Student: The target is the uvrABC system protein C-like from Haliotis: MGKTSCPINILLGSIMLLEKSLPWTSRPPPGVPGIYAIKKGKKVIYVGRSKNIRKRLTQHFSGKSQPVDKFLRGKTKRYKNQHIKLAWLKDKKQRCNEHCYIKGVKQLQKKHPVYNMKPGSSC

The starting design is a minibinder of 77 residues: MTMLELVKQFKSLDAQGSYMKGFFSRFIRAIKKGLIDESLYDSVKKLKDKLNAQKEGNYSEKVLLDIALKIDKLFNQ

Folding the sequences together gives this model.
Amino acid sequence: MGKTSCPINILLGSIMLLEKSLPWTSRPPPGVPGIYAIKKGKKVIYVGRSKNIRKRLTQHFSGKSQPVDKFLRGKTKRYKNQHIKLAWLKDKKQRCNEHCYIKGVKQLQKKHPVYNMKPGSSC
Amino acid sequence: MTMLELVKQFKSLDAQGSYMKGFFSRFIRAIKKGLIDESLYDSVKKLKDKLNAQKEGNYSEKVLLDIALKIDKLFNQ
């Protein structure tokens, strides 16, 4: 069924998420809504969305609630400096578009992000 | 919105061509960096070459729409 065709501009955003490689300590300004990716080496391991990406990324690196959080906490600072990279993009419709970014990243890297256990939100 | 639908929103063929050039350049660059799976390279390169065979100011609407349709086919499977 072709009912879940994702807009091509989201595929471009997925390319941007794969291209950008910010240090794991990098954060956007407070209150920026959008989509973010947590990467191990060149592979995206988690795609998330938030009304406040800065707050959400901080939670991932300091919390224990999700499998990706536990993975990150189990790694040394040296490991994260070498292997854990971030990317994000502003998107006010982040809840509606999350599923398409997950699909886009999977399609482009030929591997589902290992810590995305659900298909992602949509509207 | 498909690529076909998106390019029809531009007011000129030059704008359509410019947008697609940007799309292909970013895609190819990401493949060369090992960020996008290389199996997509030949298909995207073929479309990029078809686009670049045309000159700015002399884009054919038929060719641009065909390229847009093929992009949609490539990524809707």

How does it sit on the target?

Tutor: Every structure and binding outcome here is computed by a predictive model, not measured. The binder covers a largely helical, hydrophobic surface. Its Met1 makes a backbone hydrogen bond with target Ile8, against which its Met3 and Leu6 rest. From its second helix, Phe23 covers target Leu11 and Leu12, Phe27 meets target Ile15 and Leu108, and Arg26 forms a salt bridge with target Glu19.

In the following loop, binder Leu35 lies against target Leu18, Glu19 and Lys42, while binder Ile36 and Asp37 meet target Leu108, as does Leu40 from the binder's third helix. In its fourth helix, Phe75 reaches target Leu11 and Gln107.

Student: How does the first round, R29A/D37F, change binding?

Tutor: It erodes predicted binding. Binder Arg29, in the second helix, has no stable partner, but Asp37 makes a backbone hydrogen bond with target Leu108 and leans on target Lys110. An aromatic ring may suit that lysine's neighborhood less than an acid does. However, the variant cannot be placed reliably, and neither change can be blamed alone.

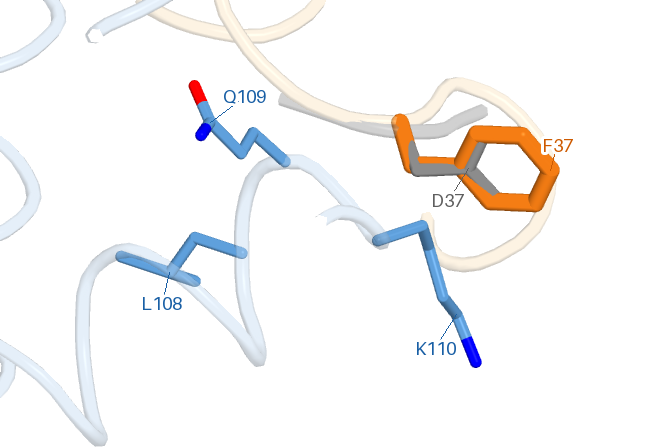
D37F near target Leu108, Gln109 and Lys110, with the old side chain in gray, the new one in orange and target residues in blue. Throughout, dashed lines are the polar contacts of just the one model drawn; the text goes by what most predictions agree on, which may be fewer bonds.

Student: I need a binder at least as good as the start. Does L35A/L40V clear that bar?

Tutor: No, it is predicted to fall far short. Both changes shorten interface leucines: binder Leu35 touches target Leu18, Glu19 and Lys42, and binder Leu40 touches target Leu108. No trustworthy arrangement emerges for the variant, plausibly because too much hydrophobic surface is gone.

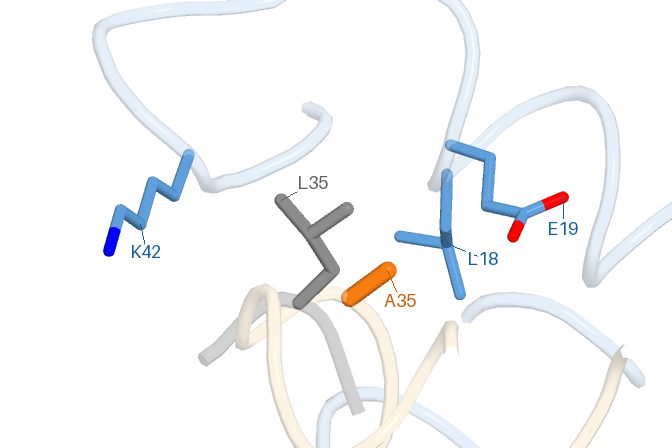
L35A with target Leu18, Glu19 and Lys42, the variant superimposed on the earlier design's pose.

Student: Is F23Q/I36M a help, a hindrance, or neither?

Tutor: A hindrance, by the prediction. Binder Phe23 covers target Leu11 and Leu12, an oily setting for a polar glutamine. Binder Ile36 sits against target Ile15 and Leu108, where methionine would be longer and floppier. Either could hurt, and the variant's own contacts are uncertain.

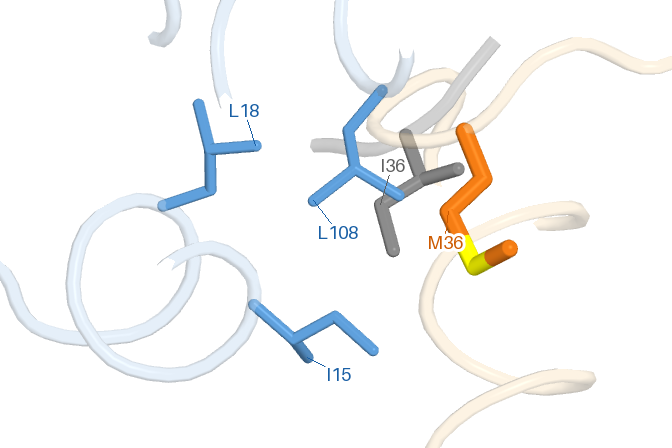
I36M beside target Ile15, Leu18 and Leu108.

Student: Should I expect N76Q to leave binding intact, or change it?

Tutor: Expect it to stay about the same. Asn76, in the binder's tail, only grazes target Ser5, and glutamine finds no lasting partner. Binder Leu35 also loses touch with target Leu18, at no evident cost. The starting design remains the current lead.

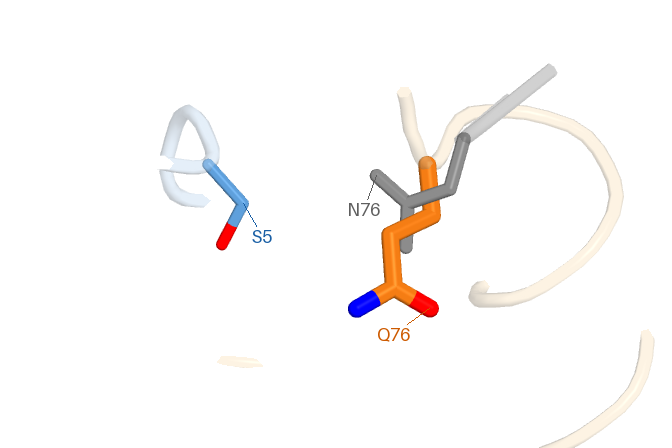
N76Q with target Ser5.

Student: Is the F75I version a better binder than the current lead?

Tutor: No, they are modelled as on par, so it is not kept. Binder Phe75 rests on target Leu11 and has a backbone hydrogen bond to target Gln107. Isoleucine meets target Leu12 instead, with the binder sitting differently, so the tie does not show that it does the ring's job.

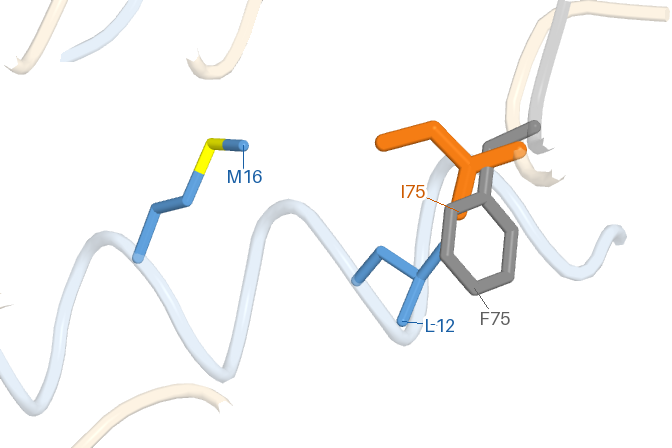
F75I near target Leu12 and Met16, the old binder overlaid on the new pose.

Student: Is the binder improved by L35F?

Tutor: It appears so in the prediction, and this becomes the current lead. In the binder's loop, Phe35 touches the same target residues as leucine: Leu18, Glu19 and Lys42. The broader ring probably covers them more fully. Glutamate and lysine have charged tips, but their hydrocarbon stems offer a surface to lie on.

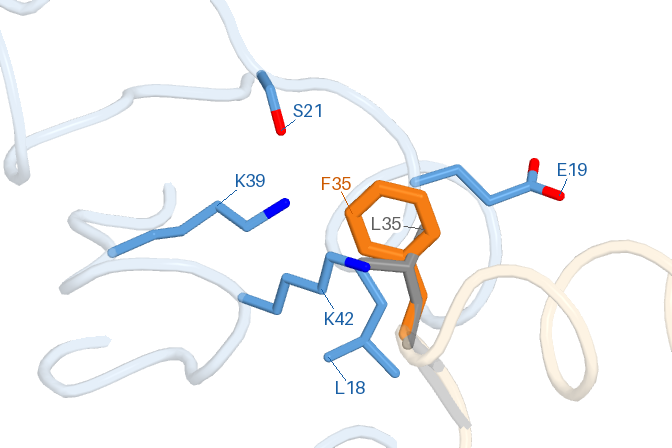
L35F among target Leu18, Glu19, Ser21, Lys39 and Lys42.

Student: Briefly, what does adding only L40V to that lead do?

Tutor: It weakens modelled binding. Binder Leu40 reaches target Leu108 and Lys110, whereas valine holds no consistent contact and the binder shifts. Valine is shorter and less comfortable in a helix, and either trait may matter.

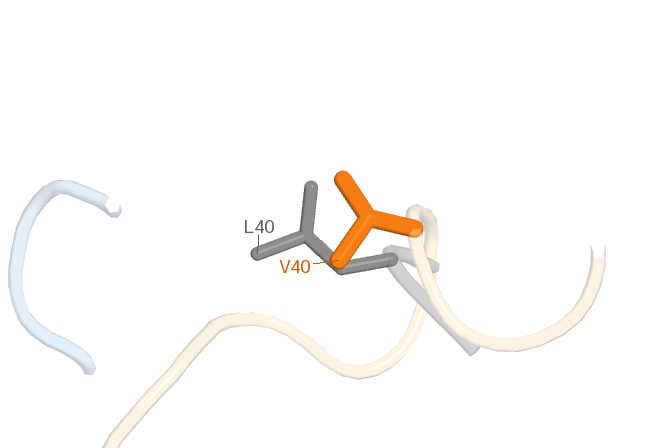
L40V with the old binder overlaid on the new pose and no target residue near enough to draw.

Student: Does F75L at least match the current lead?

Tutor: No, its computed binding falls short. Like binder Phe75, leucine touches target Leu11 and keeps the backbone hydrogen bond to target Gln107, so the contacts do not explain the drop. Nor is losing the ring a complete answer, since isoleucine ties in an earlier round, albeit in another pose.

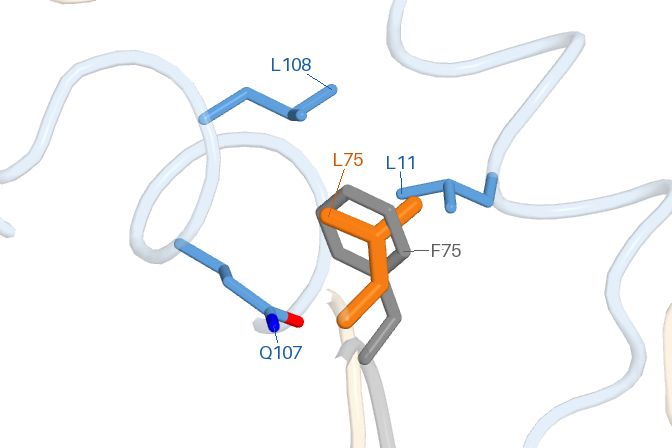
F75L beside target Leu11, Gln107 and Leu108.

Student: What is your verdict on F27M?

Tutor: A predicted help, and it joins L35F in the current lead. From the binder's second helix, methionine meets target Ile15 and Leu108, just as phenylalanine does. Its flexible, nonpolar chain may settle against those branched side chains more easily than a rigid ring.

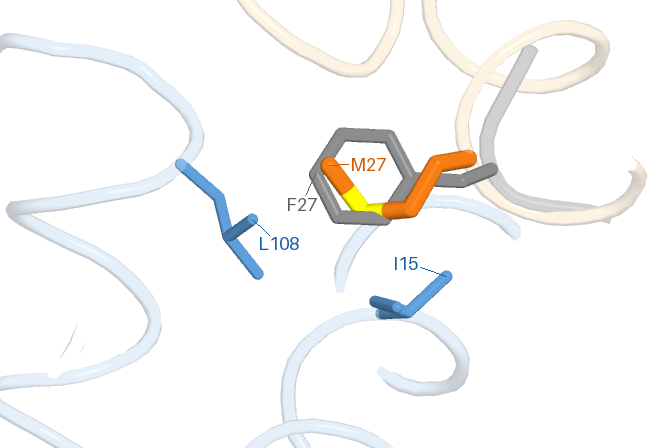
F27M with target Ile15 and Leu108.

Student: Would M1Q/L40F leave binding as it is, or alter it?

Tutor: It alters predicted binding for the better, and both changes are carried forward. Binder Gln1 keeps the hydrogen bond with target Ile8, which uses only backbone atoms. Binder Phe40 retains leucine's partners, target Leu108 and Lys110, and adds target Gln107.

Elsewhere, binder Tyr19 gains contact with target Leu12 and binder Arg29 forms a salt bridge with target Glu19, while binder Asp37 parts from target Gln109. The ring's longer reach is a plausible cause, but this round does not separate the changes.

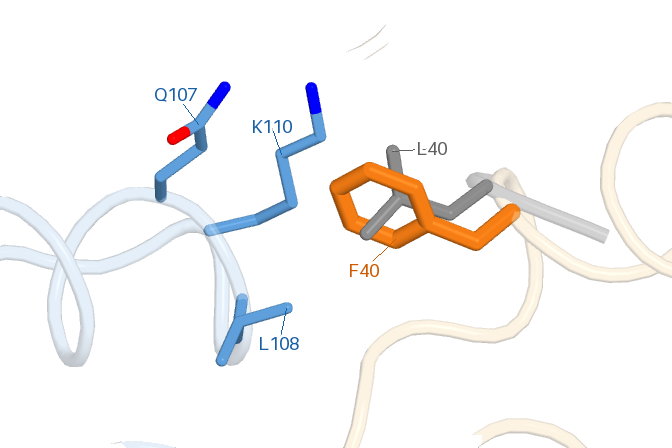
L40F alongside target Gln107, Leu108 and Lys110.

Student: Does F40V/D72H make a better binder than the current lead?

Tutor: No, a far poorer one in the model. Binder Val40 keeps target Leu108 but gives up target Gln107 and Lys110. In the binder's fourth helix, Asp72 skims target Ile8, and histidine merely brushes that residue and target Ser5 and Cys6.

Some contacts appear elsewhere, but binder Gln1 loses its bond to target Ile8 and binder Met27 leaves target Leu108. The result fits valine's earlier showing, though histidine may contribute.

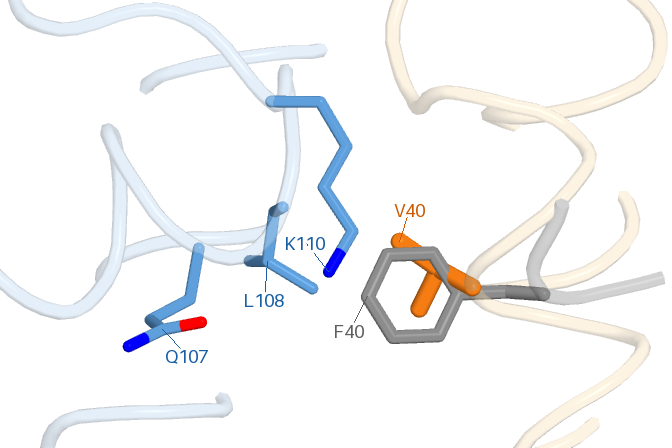
F40V facing target Gln107, Leu108 and Lys110.

Student: Does L6K/F75M improve the binder?

Tutor: It appears not; predicted binding worsens. Leu6, in the binder's first helix, rests on target Ile8, whereas lysine meets target Met16 and forms a salt bridge with target Glu19. Binder position 75 moves from target Leu11 and Gln107 to target Ile8, Asn9 and Leu12. The whole binder sits differently, and the new salt bridge apparently does not make up for the original fit.

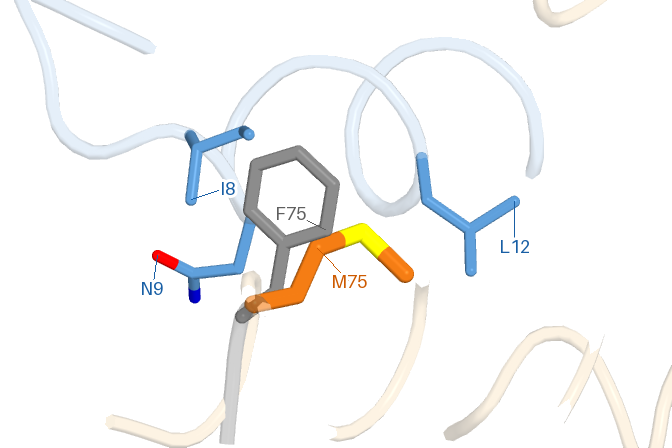
F75M near target Ile8, Asn9 and Leu12, the old binder superimposed on the new pose.

Student: How does Y19F/M20L affect binding?

Tutor: It boosts computed binding, and both changes enter the current lead. They lie in the binder's second helix, where position 19 touches target Leu12 with either ring and position 20 has no regular partner before or after. Binder Phe23 trades target Leu11 for target Ile15.

Dropping tyrosine's hydroxyl may suit this nonpolar patch, and leucine may steady the helix, but neither effect is isolated.

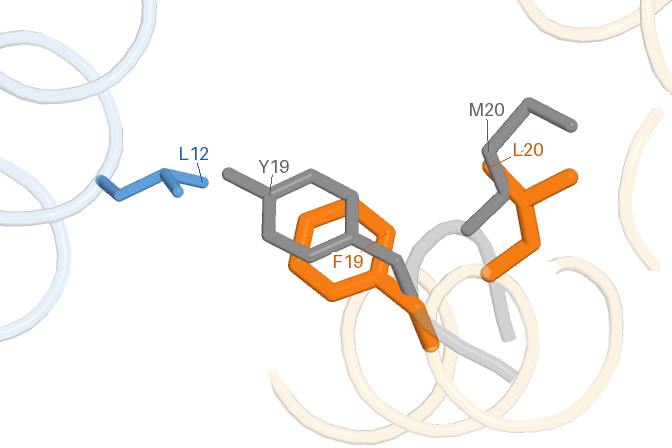
Y19F/M20L with target Leu12.

Student: Is R26Y at least as good as that lead?

Tutor: No, it is expected to bind less well. By now binder Arg26 only brushes target Leu12 and Glu19. Tyrosine rests on target Ile15, and binder Lys33 gains a salt bridge with target Glu19. Those look like gains, so the contacts leave the decline unexplained.

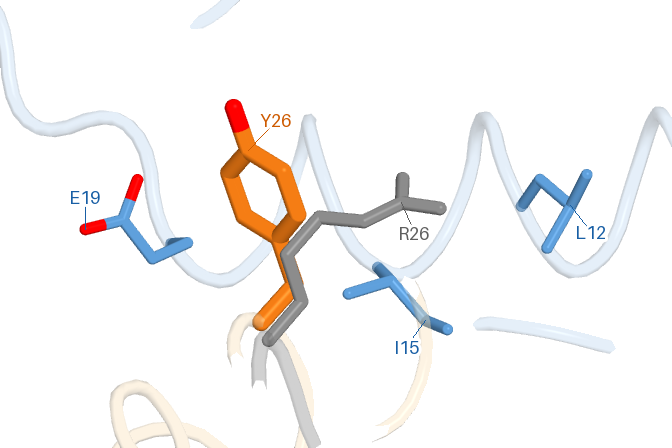
R26Y near target Leu12, Ile15 and Glu19.

Student: Does M3L/F35L help, hinder, or do neither?

Tutor: It greatly hinders predicted binding. Position 3, in the binder's first helix, touches target Ile8 either way. Binder Phe35 spans target Leu18, Glu19 and Lys42, but leucine now keeps only the lysine. That agrees with the earlier gain from L35F, although M3L may share the blame.

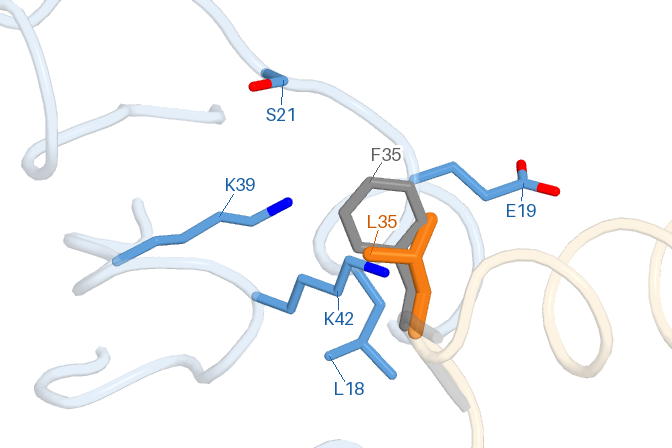
F35L among target Leu18, Glu19, Ser21, Lys39 and Lys42.

Student: Should binding stay the same with I36F, or change?

Tutor: Expect a large change for the worse. Ile36, in the binder's loop, nestles against target Ile15 and Leu108, and with phenylalanine the model finds no convincing placement. Binder Met27 shares those partners, so there may be too little room for a ring.

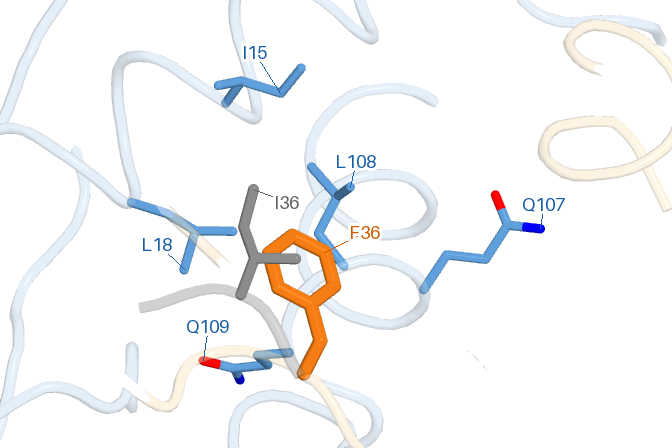
I36F with target Ile15, Leu18, Gln107, Leu108 and Gln109.

Student: Is the F40S/F75N version better than the current lead?

Tutor: No, it is predicted to be much poorer. Binder Phe40 and Phe75 together cover target Leu11, Gln107, Leu108 and Lys110. In the variant the binder is repositioned, with its Ser40 grazing target Ile8 and its Asn75 against target Asn9. Small polar side chains presumably cannot replace the surface those rings bury.

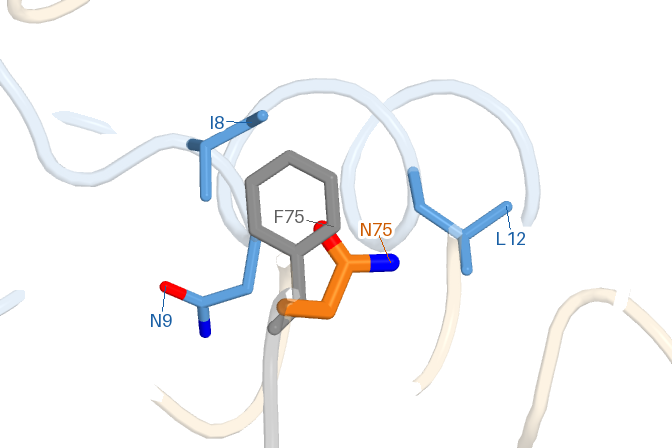
F75N near target Ile8, Asn9 and Leu12, the old binder overlaid on the new pose.

Student: Is G34N/F35Y an improvement?

Tutor: It appears not; modelled binding worsens sharply. Binder Gly34 lightly touches target Lys42, and binder Phe35 lies across target Leu18, Glu19 and Lys42. The variant has no dependable pose to compare. Glycine may allow a turn the loop needs, or tyrosine's hydroxyl may be hard to accommodate.

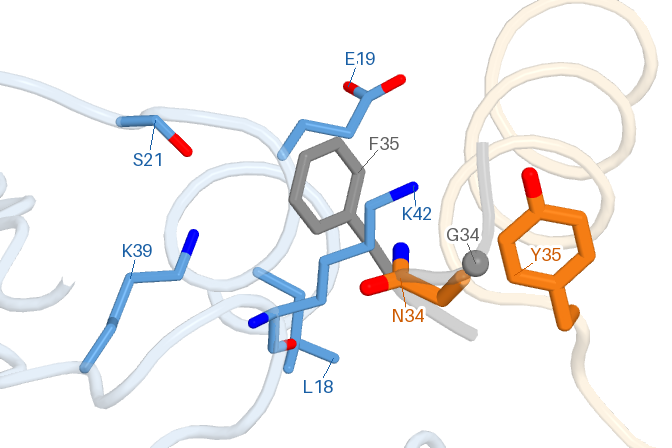
G34N/F35Y with target Leu18, Glu19, Ser21, Lys39 and Lys42, the variant superimposed on the earlier design's pose.

Student: Which design comes out best overall?

Tutor: The one carrying M1Q/Y19F/M20L/F27M/L35F/L40F, which has a confidently modelled interface and is predicted to bind far better than the start. Its sequence is: QTMLELVKQFKSLDAQGSFLKGFFSRMIRAIKKGFIDESFYDSVKKLKDKLNAQKEGNYSEKVLLDIALKIDKLFNQ

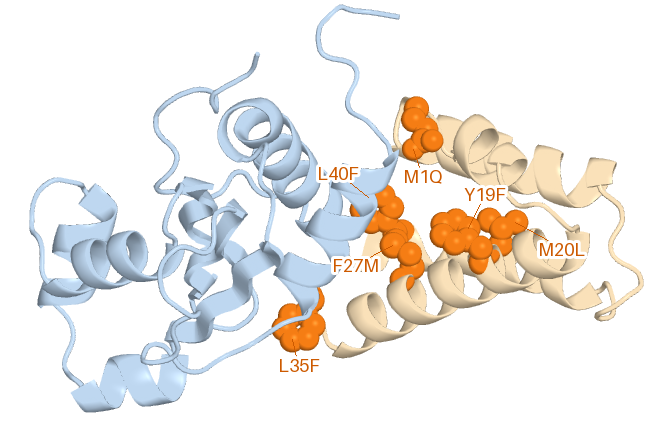
The whole final complex, with the target pale blue, the binder pale orange and side chains that differ from the start as orange spheres.

Student: So what does this target want from a binder?

Tutor: The predictions favor well-fitted hydrophobic cover over target Ile8, Leu11, Leu12, Ile15, Leu18 and Leu108. They favor phenylalanine at binder position 35, across target Leu18, Glu19 and Lys42. Phenylalanine also appears to suit binder position 40, against target Gln107, Leu108 and Lys110, though that gain comes from a paired change. At target Ile15 and Leu108, slimmer side chains do better than rings: methionine at binder position 27 and isoleucine at 36.

The best design also sets its Phe19 and Phe23 on target Leu12, its Met3 and Leu6 on target Ile8, and its Phe75 on target Leu11. Around them lie backbone hydrogen bonds to target Ile8, Lys42, Gln107 and Leu108, and a salt bridge from binder Arg29 to target Glu19.

On the binder, the predictions argue against valine at 40, phenylalanine at 36, leucine at 75 and tyrosine at 26. Less directly, paired changes warn against shrinking 35, replacing Gly34 and Phe35 together, or putting polar residues at 6, 23, 40 or 75. They favor matching each side chain's size and shape to its patch over simply adding contacts.